# Varying a minibinder against MraZ

The target was the transcriptional regulator MraZ from Bacteroidota.

Target sequence: MVKFIGEYTAKVDDKGRLILPSPFKAAILPGGDLRLVIKKDLFSDCLEMYTYEEWAKESEQVKSRLNFFNRDHSRFWREYMRDRATVEPDEKLGRISVPKRLLEQIGVGKEVVFAGNDHKIEIWAKEAFDNNKLNDSDYLTLAENILG

Starting minibinder sequence: SWEEILINATPEELREYLKIGRKSKEFRKQFFSQVAALNGENFDRLIANLSESDDLFNEFYDGFDEFFDDEEEEFLRNQ

In silico complex, binder last:
């Protein structure tokens, strides 16, 4: 099971090309399936990036809860699949080409942060990542509410 | 060794290597193959050094595109 931990700043060029941090490259390349699935997160101003295997597992769990004869479920599934992109890192440098429309949706300028989130990688604009941090008080309150 | 050259190279030296690579298919093949052979910390260190200058970073990516195109052309010719 591939896990992603750590936060790494990377520079994006004017064509949306990024090089994966070497720990993430090392986690992905040995698996043989280099396809990565990317989409903007529903709640946060980041992109979520999954290995194809992990995305297939999570999407099948979502799909299994749907009744496609129900109009709302069909509409949800269409939006769930909307605007996903598949990218493949090259085996030499680990470079990926992220569609510029996805980078624009999260306000990327010249720098991103790749943030490991266990089973997925998040991609943030550098400034957005730095500004999205909870202060210690809010984090403690949230942790107490959830973990007791 | 190429590893020592790459990790110790100044931005100006890296720019010179990329300029040579624009003129020499053999040199860019050697250069990018050696970059790809770096793993872990040394690779990340080189990428960080390249990233300090927008122009250098773009030149690196453009050079890699030429290297990648060369490799694809060679593969198709050998089919």
């Amino acid at each position: 099971m591939v896990k992603f931990i750590g936060e790494y700043t990377a520079k994006v060029d004017d064509k949306g090309r990024l090089i994966l941090p070497s720990p993430f490259k090392a986690a992905i390349l040995p698996g043989g399936d280099l396809r990565l699935v990317i989409k903007k997160d529903l709640f946060s101003d980041c992109l979520e990036m999954y290995t194809y295997e992990e995305w297939a597992k999570e999407s099948e769990q979502v799909k299994s809860r749907l009744n496609f004869f129900n109009r709302d479920h069909s509409r949800f599934w269409r939006e769930y699949m909307r605007d996903r992109a598949t990218v493949e890192p090259d085996e030499k440098l680990g470079r990926i080409s992220v569609p510029k429309r996805l980078l624009e949706q999260i306000g990327v300028g010249k720098e991103v942060v790749f943030a490991g989130n266990d089973h997925k990688i998040e991609i943030w604009a550098k400034e957005a990542f730095d500004n999205n941090k909870l202060n210690d008080s809010d984090y403690l309150t949230l942790a107490e509410n959830i973990l007791g | 060794s190429w590893e020592e050259i790459l990790i110790n190279a100044t931005p100006e030296e890296l720019r010179e290597y990329l300029k040579i690579g624009r003129k020499s298919k053999e040199f860019r093949k050697q250069f990018f193959s050696q970059v790809a052979a770096l793993n872990g910390e040394n690779f990340d260190r080189l990428i960080a050094n390249l990233s300090e200058s927008d122009d250098l970073f773009n030149e690196f990516y453009d050079g890699f595109d030429e290297f990648f195109d060369d490799e694809e052309e060679e593969f198709l010719r050998n089919q």

All structures here were computed, so every effect on binding is a prediction rather than a measurement.

Step 1. N49V and F67Y were made together in the starting design, our first reference. The binder's Asn49, in helix 4, had no lasting target contact, while Phe67, in helix 5, grazed the target's Lys92. Predicted affinity for the double variant went up, and it became the reference. Val49 still made no lasting contact and Tyr67 only brushed Lys92, so the contacts did not explain the gain, and neither edit could be credited alone.

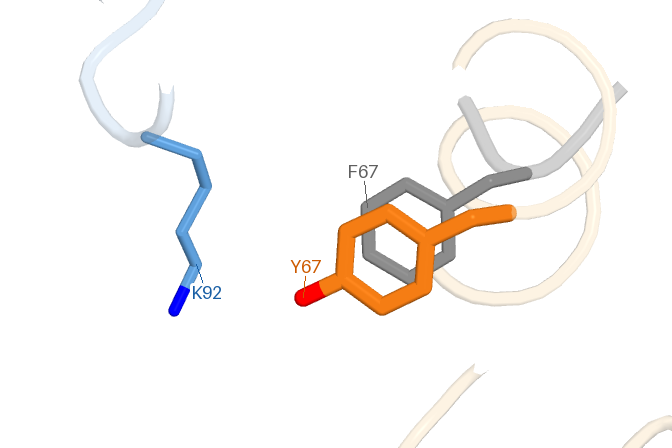
F67Y beside target Lys92, with the old side chain in gray, the new one in orange and target residues in blue. Dashes in these pictures mark polar contacts in a single prediction; the discussion ignores those that don't recur across predictions.

Step 2. F57E replaced a helix 5 phenylalanine that rested against the target's Lys11 and Asp13. The binder bearing F57E was predicted to stick far less well than the reference, and no reliable bound arrangement emerged. Glutamate probably gave up the ring's broad packing surface while bringing a negative charge close to Asp13.

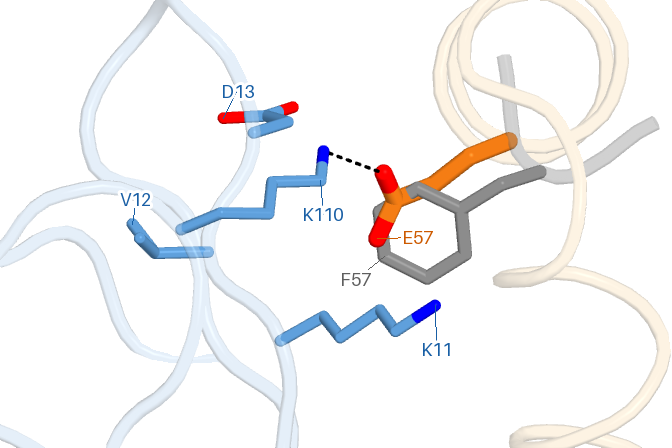
F57E with target Lys11, Val12, Asp13 and Lys110.

Step 3. G40E added a side chain in helix 4, where the backbone of the binder's Gly40 hydrogen-bonded to the target's Ser22. Our calculations indicated that G40E strongly disfavored complex formation. The variant could not be placed on MraZ with confidence. Glycine may let the helix approach Ser22 more closely than a bulky residue would allow.

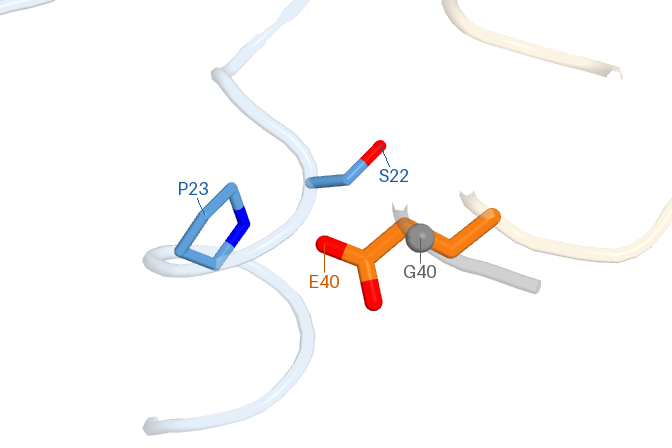
G40E near target Ser22 and Pro23.

Step 4. F68L changed a helix 5 phenylalanine that had no consistent contact with the target. Predicted affinity rose, and the edit was carried into the reference. Leu68 made only glancing contact with the target's Arg95. The smaller side chain may have sat more easily at the edge of the interface, but so light a touch explained little.

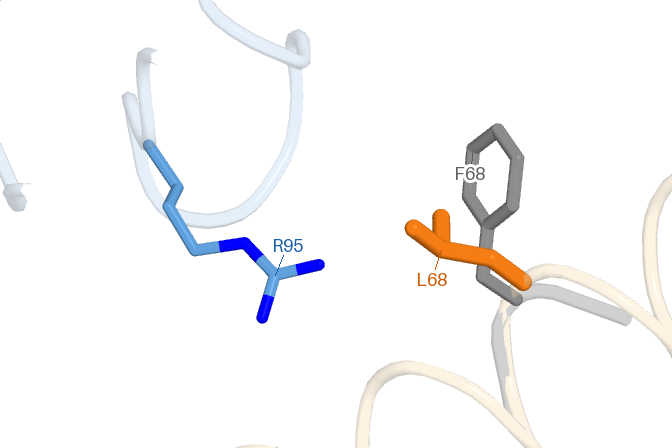
F68L beside target Arg95.

Step 5. I47V and S51N altered helix 4 together. The binder's Ile47 had leaned on the target's Ile19, and Ser51 on the target's Lys11, both strand residues. In the models, this binder held MraZ far worse than the reference did, and its position was uncertain. Valine may have fallen short of Ile19, or asparagine may have crowded Lys11, but the paired edits could not be judged separately.

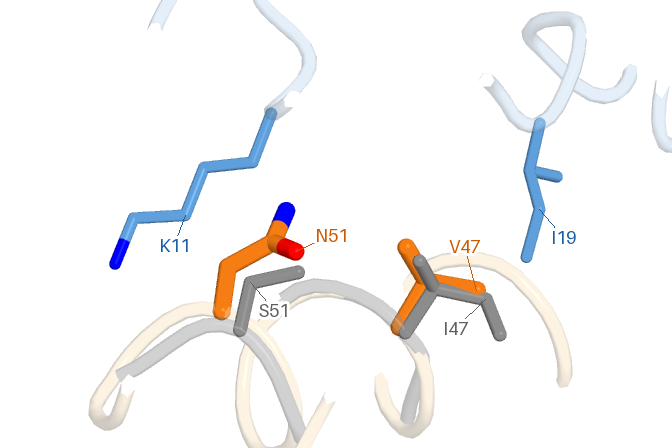
I47V and S51N with target Lys11 and Ile19.

Step 6. D44E lengthened a helix 4 aspartate that sat against the target's Ser22 and hydrogen-bonded to its backbone and side chain. By our calculations, the edit made complex formation much less favorable. Glu44 kept those interactions, and the binder's Asp62 gained a salt bridge to the target's Arg17, but Gly40 lost its backbone bond to Serine 22. The charge was unchanged, so the extra methylene group had probably nudged the helix out of a close fit.

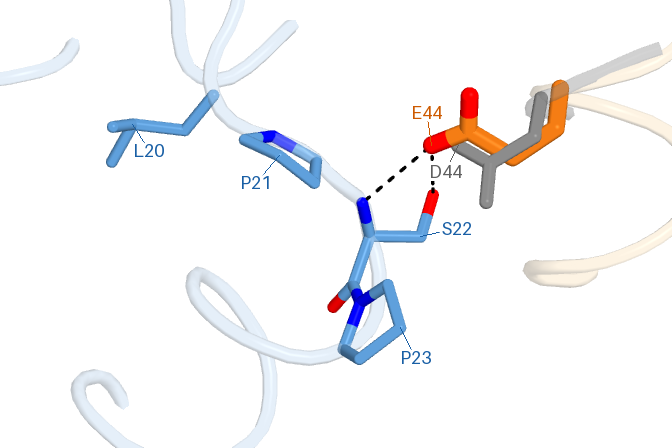
D44E with target Leu20, Pro21, Ser22 and Pro23.

Step 7. F64L removed a helix 5 ring that nestled among the target's Asp90, Lys92, Leu93 and Arg95. Predicted affinity for the variant fell sharply. Leu64 still reached Leu93 and Arg95, but not Asp90 or Lys92. Elsewhere, the binder's Leu68 met Asp90 and its Tyr61 hydrogen-bonded to the backbone of the target's Ile19, without making up the loss. A broad aromatic ring seemed necessary to span this target loop.

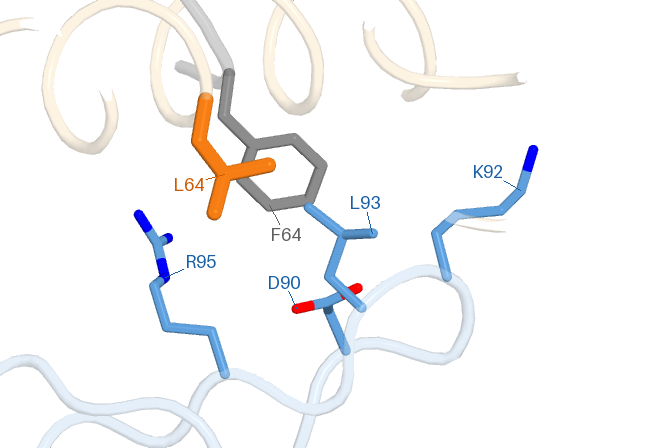
F64L among target Asp90, Lys92, Leu93 and Arg95.

Step 8. Y61M exchanged a helix 5 tyrosine that lay against the target's Asp13, Arg17, Ile19 and Arg95. The binder bearing Y61M was predicted to stick far better than the reference and took its place. Met61 kept those partners, added the target's Leu18 and hydrogen-bonded through its own backbone to Arg95. The binder's Phe57 also gained packing against target Val12, and its Asp54 against target Lys11 and Lys110. Slim, flexible methionine probably fitted these strands better than a rigid ring, letting the helix settle closer.

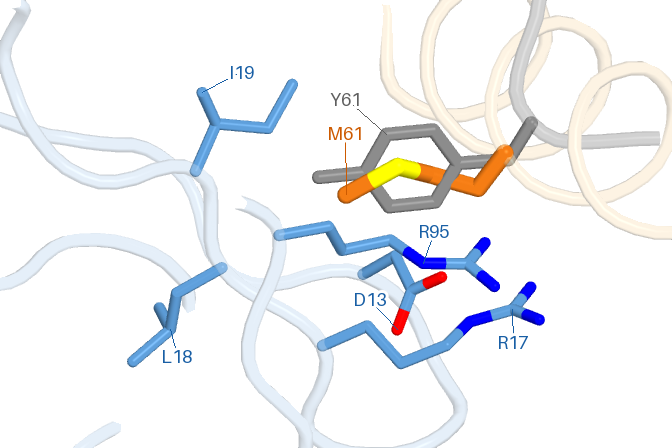
Y61M with target Asp13, Arg17, Leu18, Ile19 and Arg95.

Step 9. M61L put a branched side chain in place of that methionine, which touched the target's Asp13, Arg17, Leu18, Ile19 and Arg95. Our calculations indicated that M61L heavily disfavored the complex. Leu61 lost Leu18 and Arg95, and its backbone bonded to Arg17 instead. The binder's Phe57 let go of target Val12, and its Asn58 of target Asp14. Hydrophobicity alone was apparently insufficient, and the site seemed to prefer methionine's unbranched reach.

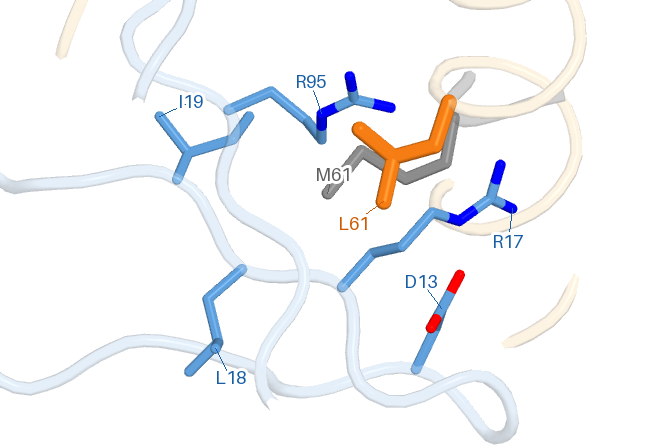
M61L with target Asp13, Arg17, Leu18, Ile19 and Arg95.

Step 10. F64Y added a hydroxyl to the binder ring lying against the target's Asp90, Lys92, Leu93 and Arg95. Predicted affinity stayed about the same, and the reference kept Phe64. Tyr64 hydrogen-bonded to Asp90 but no longer packed against Lys92, which bonded to the binder's Tyr67. Set beside the leucine variant, this suggested that the ring mattered more than an added hydrogen bond, which has to compete with water.

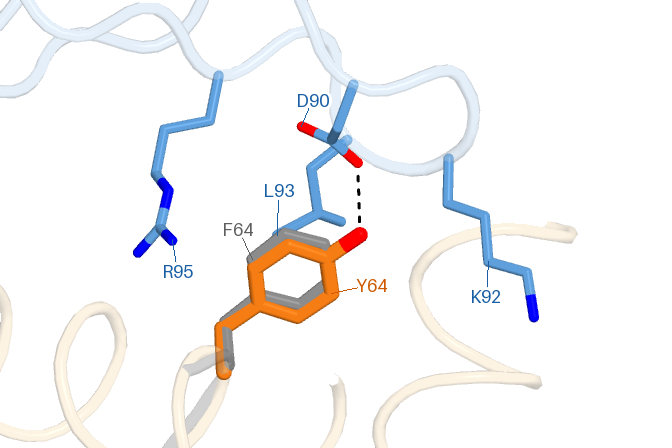
F64Y among target Asp90, Lys92, Leu93 and Arg95.

Step 11. G40H placed a ring at the helix 4 glycine whose backbone bonded to the target's Ser22. This binder was expected to attach less well than the reference. His40 rested against Ser22, but the backbone bond disappeared, and the binder's Asp44 lost both its packing on that serine and its bond to the serine's backbone. As with glutamate, added bulk probably obstructed a close approach.

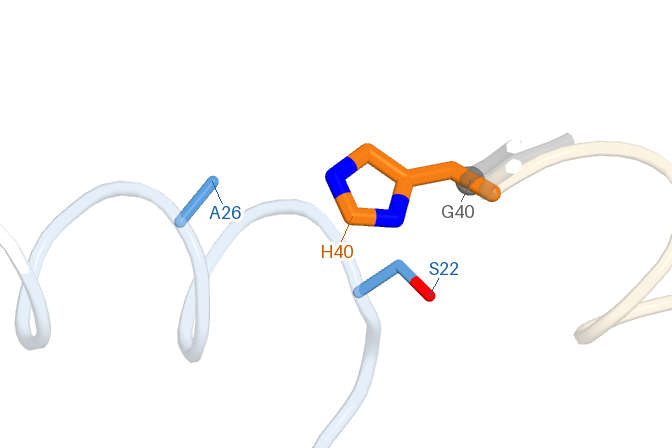
G40H near target Ser22 and Ala26.

Step 12. D65K reversed the charge of a helix 5 aspartate that formed salt bridges with the target's Arg17 and Arg95. Complex formation was computed to be far less favorable. There was no trustworthy bound structure from which to read new contacts, but repulsion between lysine and the arginines was a likely cause.

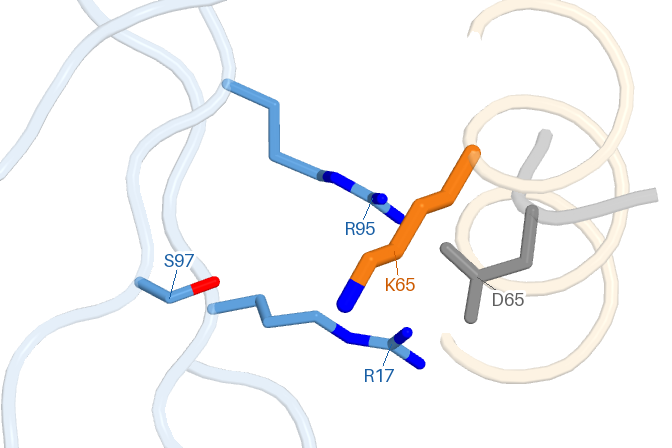
D65K laid onto the earlier design's pose, with target Arg17, Arg95 and Ser97.

Step 13. L68V shortened the helix 5 leucine that skimmed the target's Arg95. Predicted affinity was essentially unchanged, so Leu68 stayed. Val68 had no persistent target contact, while the binder's Phe57 picked up the target's Ile19. The light touch on Arg95 had apparently contributed little.

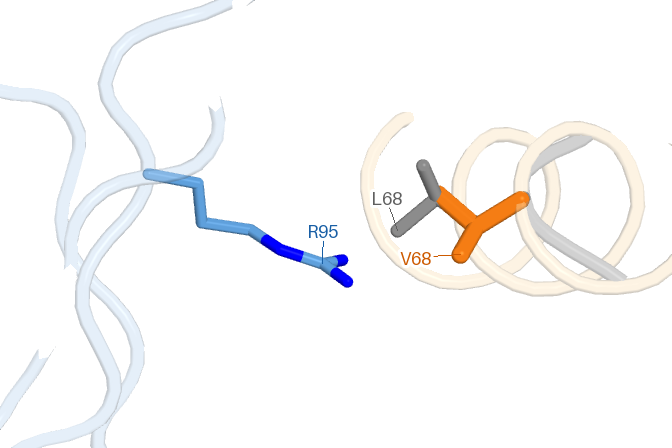
L68V beside target Arg95.

Step 14. D44H replaced the helix 4 aspartate that hydrogen-bonded to the target's Ser22. The binder bearing D44H was predicted to hold on far more weakly than the reference. His44 made no stable contact, and the binder's Gly40 and Asn58 lost their bonds to target Ser22 and Asp14, respectively. New links from the binder's Tyr67 and Glu71 to target Lys92 did not compensate. Together with D44E, this pointed to a need for both aspartate's carboxylate and its short length.

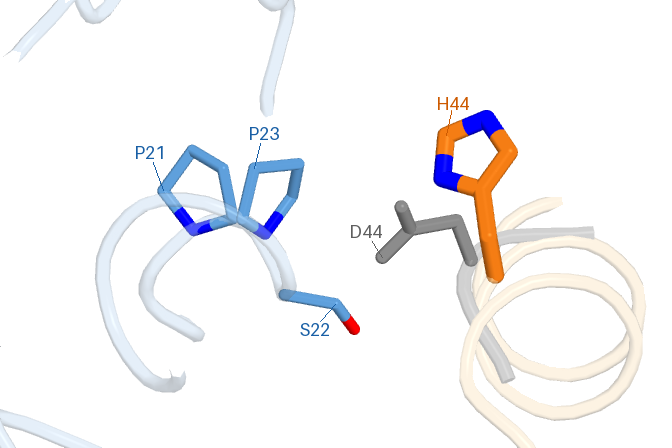
D44H with target Pro21, Ser22 and Pro23.

Step 15. D65V put a nonpolar residue where the binder's aspartate paired with the target's Arg17 and Arg95. Our calculations indicated that the edit strongly disfavored association. Val65 only grazed the arginines, and the binder's Met61 lost its packing on target Leu18 and its backbone bond to Arg95. Since removing the negative charge was costly even without reversing it, the salt bridges themselves probably mattered.

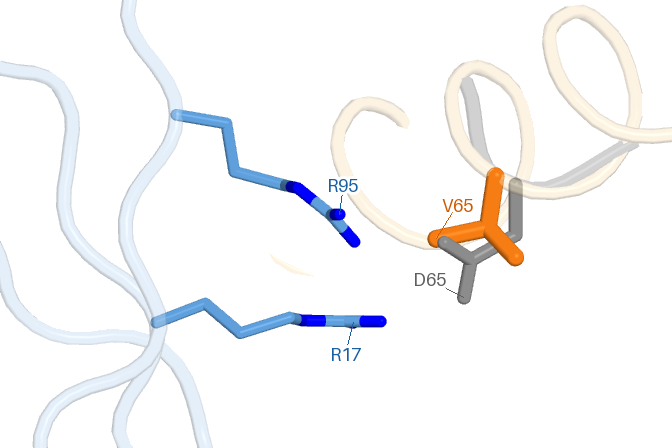
D65V with target Arg17 and Arg95.

Step 16. L68W swapped the binder leucine that brushed the target's Arg95 for a much larger side chain. Predicted affinity remained about level, and the reference was retained. Trp68 lay against the target's Asp90 and Lys92, yet the extra contact brought no clear benefit. Leucine, valine and tryptophan fared alike, so size did not explain why phenylalanine had done worse earlier.

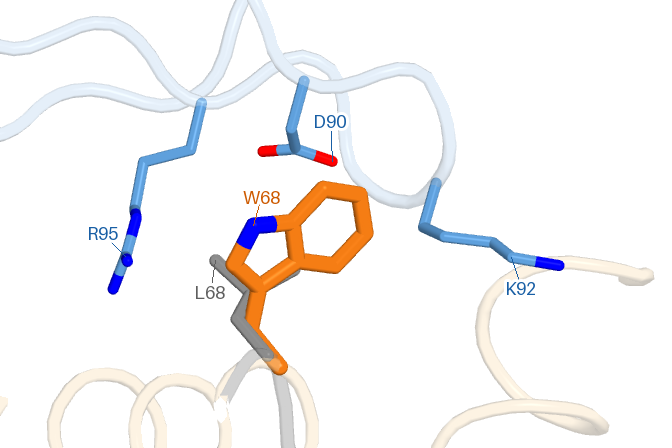
L68W with target Asp90, Lys92 and Arg95.

Step 17. R15L removed a positive charge from the binder's helix 2, where Arg15 had no regular contact with MraZ. The variant was predicted to stick about as well as the reference and was not kept. Leu15 also stayed clear of the target, which probably accounted for the indifference.

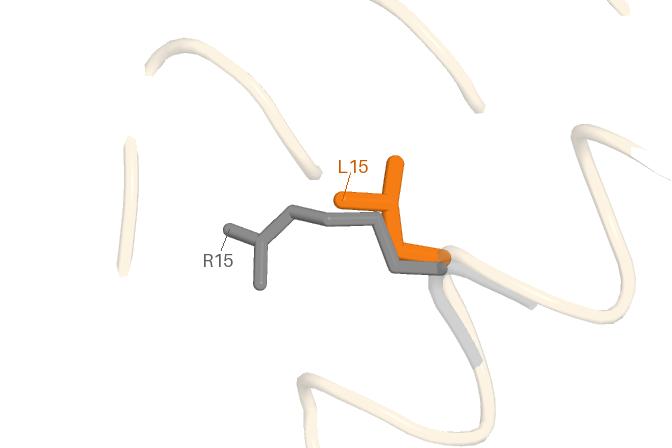
R15L, with no target residue close enough to be drawn.

Step 18. R22G stripped the side chain from the binder's Arg22, another helix 2 residue without a lasting target contact. Our calculations found it roughly neutral toward complex formation, and the reference stood. Gly22 found no partner either. Glycine can loosen a helix, but no such cost was evident at this distance from the interface.

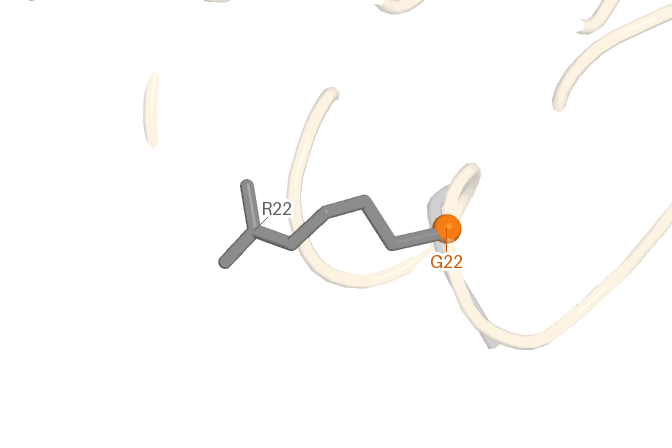
R22G, with no target residue near enough to be shown.

Step 19. S33D in helix 3 and E52Q in helix 4 changed binder residues that had no sustained contact with the target. Predicted affinity held about steady, and neither edit was carried forward. Asp33 formed a salt bridge with the target's Lys92, while Gln52 remained unengaged. The bridge may have barely repaid the cost of shedding water, though the edits could also have offset each other.

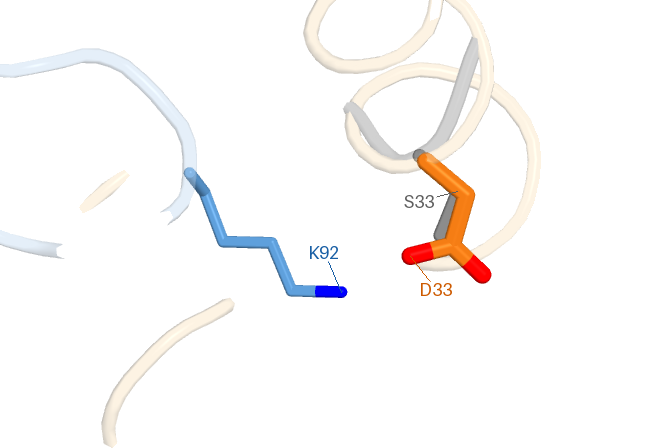
S33D beside target Lys92.

The best design overall was the reference established in step 8. It carried N49V, Y61M, F67Y and F68L, had a confidently modeled interface, and ranked far above the start in predicted binding.

Final sequence: SWEEILINATPEELREYLKIGRKSKEFRKQFFSQVAALNGENFDRLIAVLSESDDLFNEFMDGFDEYLDDEEEEFLRNQ

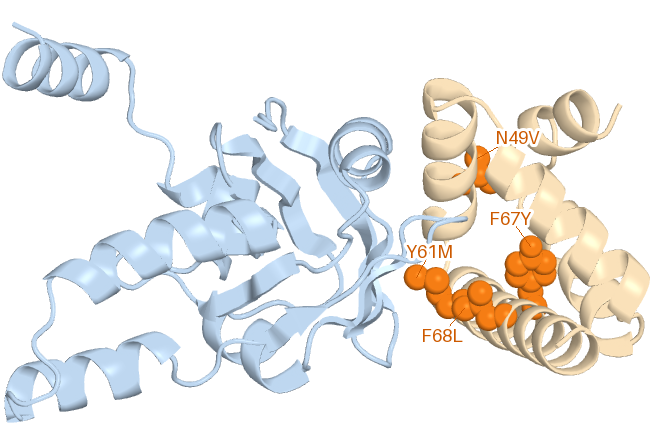
The whole final complex, with MraZ in pale blue, the binder in pale orange and side chains that differ from the start as orange spheres.

Against MraZ, the predictions favored an interface carried by binder helices 4 and 5. Helix 5 did best with phenylalanine at 57 against the target's Lys11 to Asp13, flexible methionine at 61 reaching target Leu18 and Arg95, and phenylalanine or tyrosine at 64 beside target Asp90 and Leu93. It also needed the negative charge of Asp65 facing the target's Arg17 and Arg95. Helix 4 did best with tiny Gly40 and short, acidic Asp44 meeting the target's Ser22, and with Ile47 and Ser51 retained, although those were only changed as a pair.

The models tolerated several side chains at binder position 68, along with the edits in helix 2, and extra contacts at the rim did not reliably help. They argued against bulk at 40, a longer acid or histidine at 44, an acid at 57, leucine or tyrosine at 61, loss of the ring at 64, and a nonpolar or positive residue at 65.